Engineer: The target is 5-oxoprolinase subunit B from Pseudomonadota, possibly just one domain of it.

Target sequence: MTSATPSSGGAAAPRIVAAGDSTLLVEFADHIDAETNARVLALAHVLRQRQRKTAGLSSVVPAYRSLAVGFDPLAIEHDAVRDLIARSLDASALAPAPVPRRWEVPVCYGGEHGEDLLAIARQHQLDPAQLIARHTAPVYRVYMVGFLPGFAYLGGLDPVLHTPRRAMPRAHTPAGSINIGGQQTAIASVPGPSGWHLIGRTPWRSFDLRHANPFLFEAGDEIVFRPIDEATFERLAAWQDDPAHRPQPGPGVDP

Starting binder, a 90-residue minibinder: MSDSDATLEVEQEPLPDGYVKATIDLRDKDGNILSRGIMILDSDDKLQVYQVKDEDGNVSTIVTEVYDKDNKRIGLSHIDIDLDDFDYLF

Predicted complex (target, then binder):
């Protein structure tokens, strides 16, 4: 359901622009708001239904204010994809878009789970509690999930916390790392190298092959971080050892 | 139509075990980073990155496609640029 009053001047049709030979981007606005995102999701919903019946239409990927439509140019012509998008826009205007899922992600900040937290706080002339308060205050948006599995890149980081990436990447960063890099924060899914600053860790498995859909997060999701202590971290990690126990959207509930 | 002075730069650096870290930077005319994306790729993967501009000529979205060694598309993602965060937070 849309939650905002329509803009007095913002009724223009979205732009459909090419990105290379195999992607059309549908841009709804130059500004981010909940009403615009609802329009993106409404179009995505219609196009995904039509994708099942359209040879050559390969992907429908929502972001905050735009939708990427991937296609095989050897199977479907560029103009046919544009026409399909235009017709789907008309259909989508008649139904409300799904609301984004919102996740309350538990994070143990600092210590061995956030080795860089004290240094980042000092660099920005904050104490650790102030850094944590600023990092937890926003509602973040997942705007990209990496092609190596499940690494969620988040927009919305408080500019006070913007920190250039490390000059030398860590060779080993743990699964579930909560990081700051440049103007972004992120939820890492698996262990690996990283140049981002490690400020905390979630016990959640954002990529988990024990499920038919192994990805917990998707582009367009909203993230709110909830600080937890070490005892809670260990309890939640153990809770996930049973594959029937998977985090759900909505307010966090400690088991 | 106003021309965008922003430039898109992609750097790739090797990582252990045959992976590559790709850094995707959008910079203004003074060299300041407006947006940075990071991706971890297999060393044989091919990355294509496109900038999409709004009606004023400013970069509004970065689209990322990943192809395997056989040119099959194995990934599509994009980042909406929120340039107003800097202007309004000042």

Where does it sit?

Analyst: On a target sheet carrying V17, A19, T23, L25, V61 and A68, and on nearby loops bearing R65, F147 and L148. All structures and outcomes here are model predictions, so experiments might show different binding effects.

Engineer: Take binder edits I38L and D54E. I38 has no steady contact, and D54 grazes the target's R15.

Analyst: Predicted binding is reduced. L38 brushes the target's F147 and L148, while E54 lies near its D30. Like charges may repel there, though the edits aren't separated.

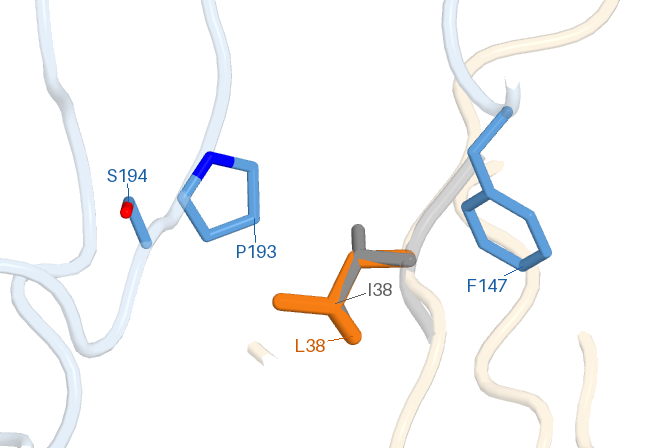
I38L near target F147, P193 and S194, with the old side chain gray, the new one orange and target residues blue. Dashes in these pictures mark polar contacts in a single prediction; only those that persist from model to model count as bonds in the text.

Engineer: What about D54N, E55A and I62V? D54 and E55 graze target R15; I62 has no steady partner.

Analyst: This variant is superior by the score and becomes the reference. N54 lightly touches target R15, E27 and D30, A55 still grazes R15, and V62 makes no steady contact. Binder S77 gains packing on target F147, although T61 loses its hydrogen bond to E27. Shedding negative charge near the target's acidic residues plausibly helps.

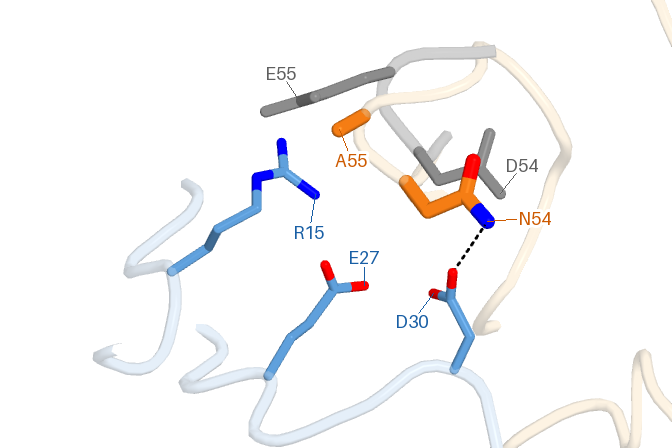
D54N and E55A beside target R15, E27 and D30.

Engineer: And V52N, D80Y and D85Q? V52 rests on target V17 and L25, D80 hydrogen-bonds to the Y64–S66 backbone, and D85 to Q183.

Analyst: Together they are predicted to destabilize the complex severely, leaving no reliable pose. Asparagine may suit the nonpolar patch poorly, and tyrosine probably cannot reproduce aspartate's compact bonding.

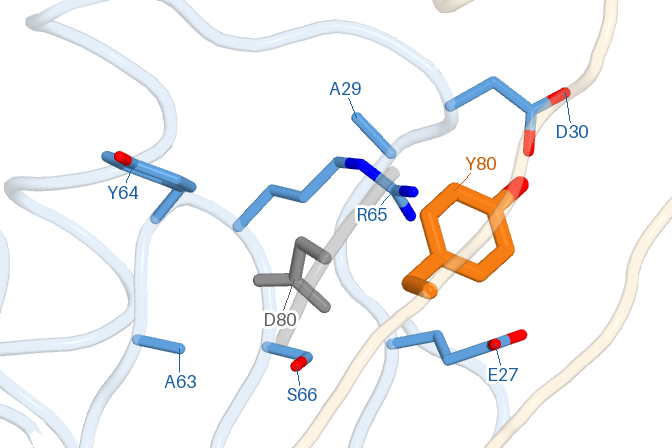
D80Y near target Y64, R65 and S66.

Engineer: H78K with L83Y? H78 nestles among target L25, V61, P62, A63, L67 and A68 and hydrogen-bonds to S66. L83 has no steady contact.

Analyst: The pair is predicted to be very harmful, and the binder's placement becomes uncertain. Lysine would put a flexible, charged chain where a polar ring fits, a likely cost, though L83Y may contribute.

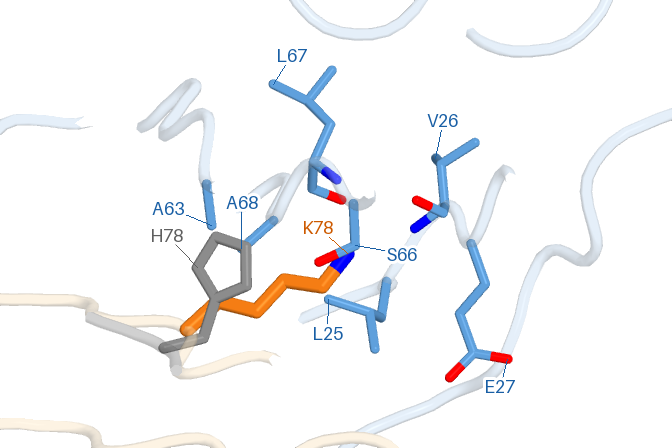
H78K among target L25, A63, S66, L67 and A68.

Engineer: K21L alone? The binder's K21, in strand 2, has no lasting target contact.

Analyst: Predicted binding is essentially unchanged. Leucine finds no partner either, which probably explains it. The reference stays.

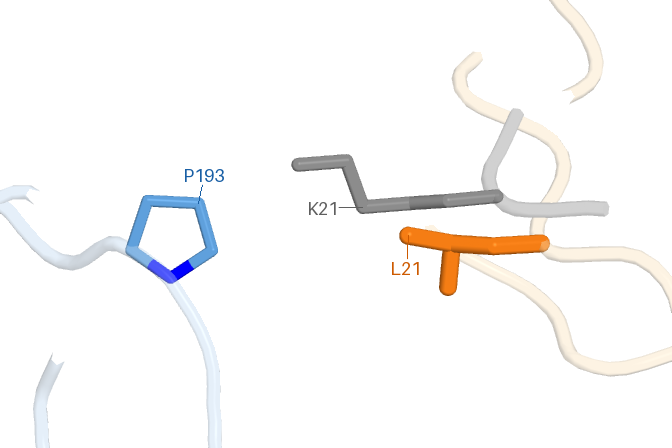
K21L with target P193.

Engineer: Consider V52A, E65Q and R73F. V52 covers target V17 and L25, E65 hydrogen-bonds to T23, and R73 to T23 and the S22 and F71 backbone.

Analyst: That variant is far inferior by the score, with no dependable pose. Alanine offers less packing and phenylalanine's ring cannot make arginine's bonds, but the loss can't be assigned to one edit.

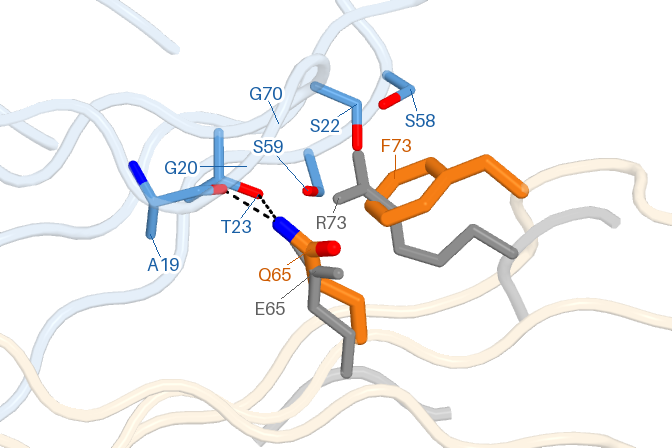
R73F and E65Q near target S22, T23, S58 and G70.

Engineer: How do D87N and Y88N fare? In the binder's tail, D87 has no steady contact and Y88 lies against target R165.

Analyst: They are predicted to be harmless, without a clear gain, so neither is kept. N87 hydrogen-bonds to R165, while N88 only skims R165 and W196. The new bond may offset lost packing.

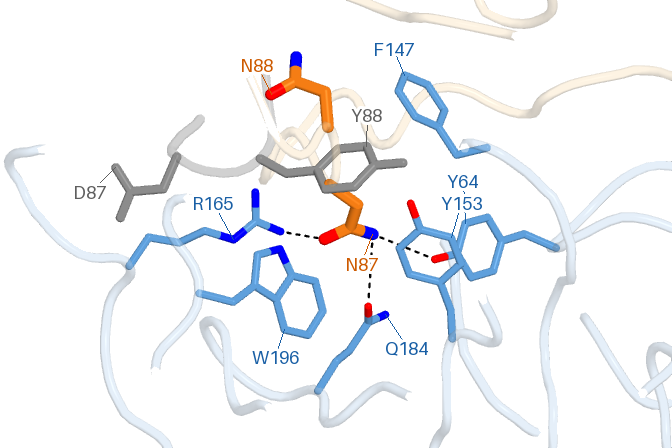
Y88N and D87N near target R165, Q184 and W196.

Engineer: M39Q? The methionine, in binder strand 3, leans on target F147.

Analyst: Predicted binding is improved, and Q39 joins the reference. It makes no steady target contact, so its own contacts don't explain the gain.

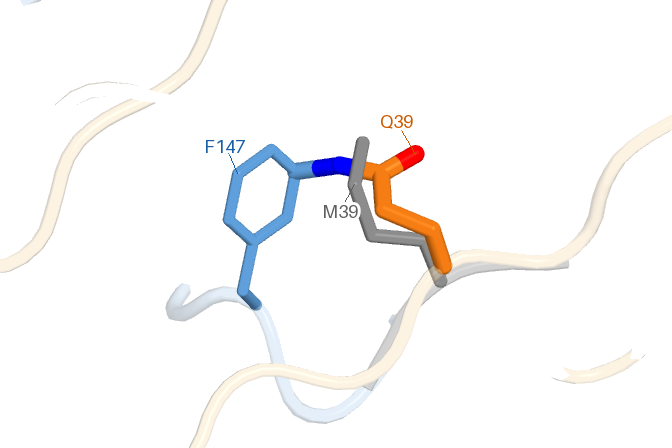
M39Q beside target F147.

Engineer: What of R73M and F90Y? R73 now hydrogen-bonds to target S22, T23 and S58; F90 rests on P193 and S194.

Analyst: The variant is about level by the score and isn't adopted. M73 merely packs against S22. Y90 makes a backbone hydrogen bond with target G195, and binder L89 reaches Y153, while I38 loses a backbone bond to F147. Gains and losses may cancel.

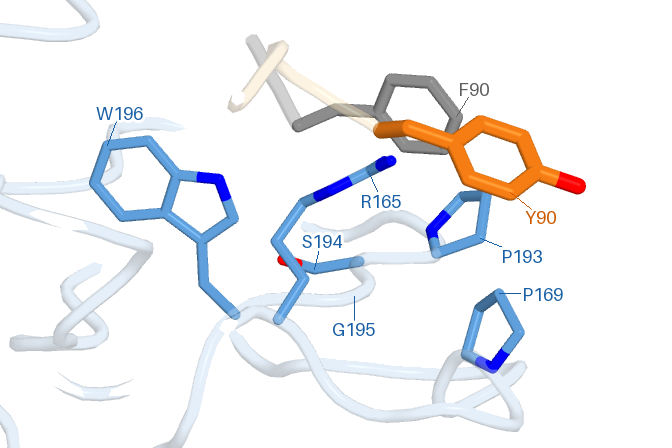
F90Y near target P193, S194 and G195.

Engineer: I38K by itself? In the reference, I38 has that backbone bond to target F147 and packs against L148.

Analyst: It is predicted to destabilize the complex. K38 still touches L148, but its backbone bond shifts to that residue, and binder D87 loses contact with target R165. A branched nonpolar side chain seems to fit this hydrophobic loop better.

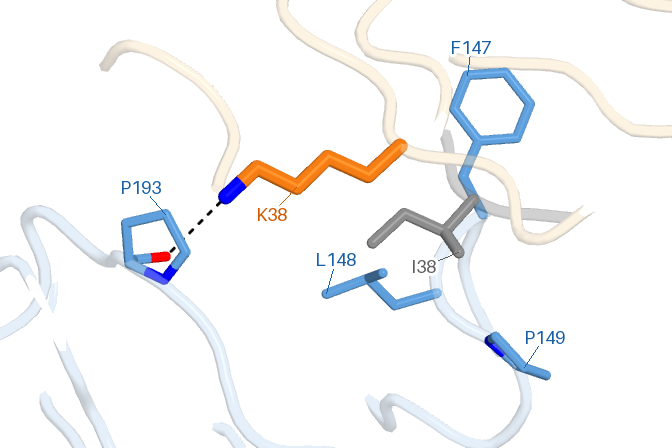
I38K beside target F147, L148 and P149.

Engineer: And H78F? Histidine still fills the pocket around target L25, V61 and A68, bonding to S66.

Analyst: Predicted binding is sharply reduced, and no convincing pose remains. Phenylalanine keeps a ring but is larger and cannot make those hydrogen bonds. With the lysine variant, this suggests the pocket needs both histidine's shape and its polarity.

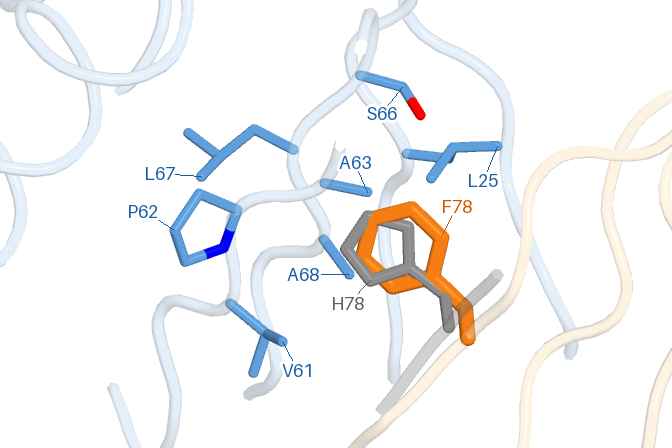
H78F among target L25, V61, S66 and A68.

Engineer: S60Q with D85H? S60 hydrogen-bonds to target E27 and, through its backbone, R65. D85 currently has no steady contact.

Analyst: These are predicted to be harmful. Q60 keeps the R65 bond but trades E27 for D30, and H85 just brushes target I32 and Q184. The shorter serine may fit better, though either edit could be responsible.

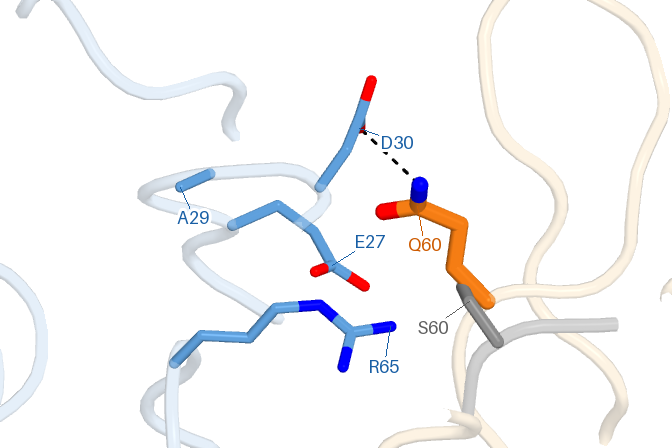
S60Q near target E27, D30 and R65.

Engineer: What about I38F, Y50H and F90Y? I38 holds target F147 and L148, Y50 covers A19 and G20, and F90 meets P193 and S194.

Analyst: The combination is inferior by the score. F38 retains L148 packing but loses the F147 backbone bond, H50 keeps tyrosine's partners, and Y90 again bonds to G195. The lost bond may matter, although the R73M and F90Y variant tolerates its absence.

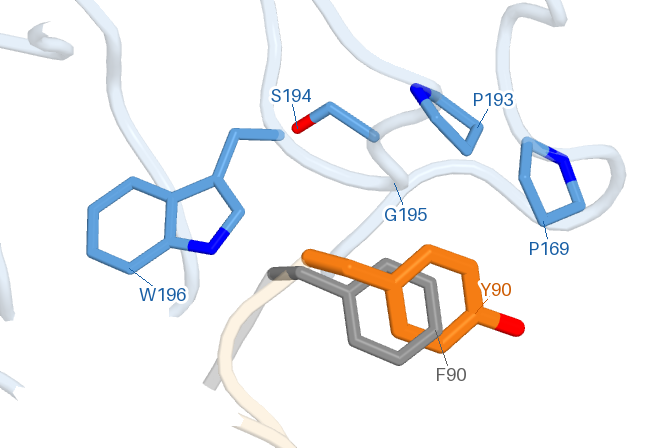
F90Y near target P169, P193 and G195.

Engineer: V52Y and V63G? These valines sit on the target sheet, V52 on V17 and L25, V63 on A19.

Analyst: The changes are predicted to destabilize the complex greatly, and the pose becomes unreliable. Tyrosine may crowd the interface, while glycine removes packing and tends to weaken a strand.

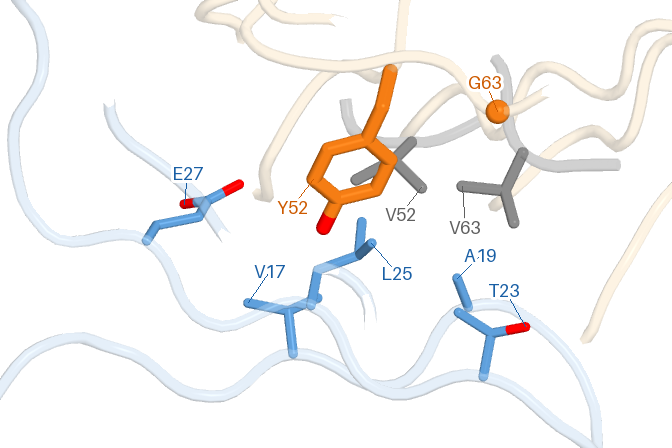
V52Y and V63G over target V17, A19 and L25.

Engineer: L76M and D82E? L76 contacts target T23, S59, V61 and A68, and D82 touches I32.

Analyst: Predicted binding is much reduced. M76 exchanges S59 for G70, and E82 adds a hydrogen bond to the I32 backbone. Leucine's branched shape may fit better, but these modest contact changes don't explain so large a drop.

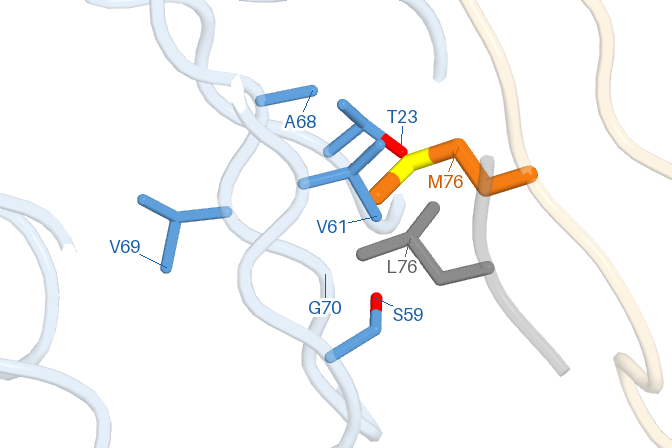
L76M among target T23, S59, V61, A68 and G70.

Engineer: And R73K with G75Y? R73 bonds to target S22, T23 and S58 and packs on G70; G75 has no steady contact.

Analyst: They are predicted to be helpful, and both enter the reference. K73 bonds to S22 and T23, while Y75 only grazes target F215. Elsewhere in the binder, Y67 gains a hydrogen bond to S22, V62 packs on F147, and S77 bonds to the F147 backbone. Better seating of the whole sheet could explain it, with neither edit isolated.

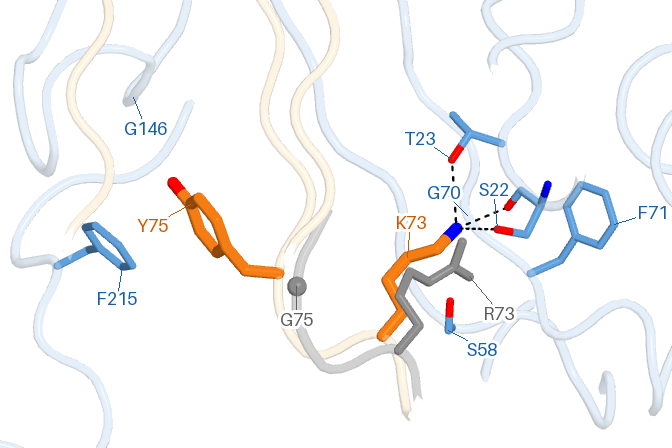
R73K and G75Y near target S22, T23 and F215.

Engineer: Which design comes out best?

Analyst: That one, carrying M39Q, D54N, E55A, I62V, R73K and G75Y. It is far superior to the start by the score, and its predicted interface is confident.

Final sequence: MSDSDATLEVEQEPLPDGYVKATIDLRDKDGNILSRGIQILDSDDKLQVYQVKNADGNVSTVVTEVYDKDNKKIYLSHIDIDLDDFDYLF

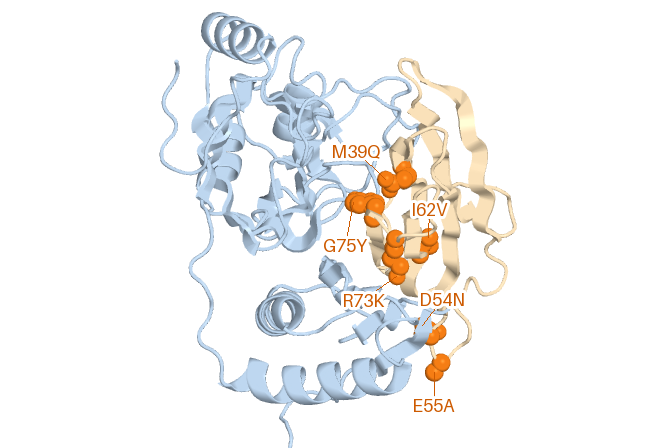
The final complex, with the target pale blue, the binder pale orange and side chains differing from the start as orange spheres.

Engineer: So what does this target want from a binder?

Analyst: The predictions favor histidine at binder position 78, packed in its pocket and bonded to target S66, and isoleucine at 38 against the F147–P149 loop. They also favor keeping compact nonpolar V52, V63 and L76 on the target sheet, D80 bonded to the Y64–S66 turn, and S60 near E27, though that evidence comes from combined edits.

Glutamine beats methionine at 39. Lysine at 73, bonded to target S22 and T23, works alongside tyrosine at 75, and neutral residues at 54 and 55 appear to suit the area near target E27 and D30. Position 21 and the tail seem more tolerant. The predictions argue against extra negative reach toward D30, lysine at 38, lysine or phenylalanine at 78, and large size or polarity changes among the sheet-packing residues.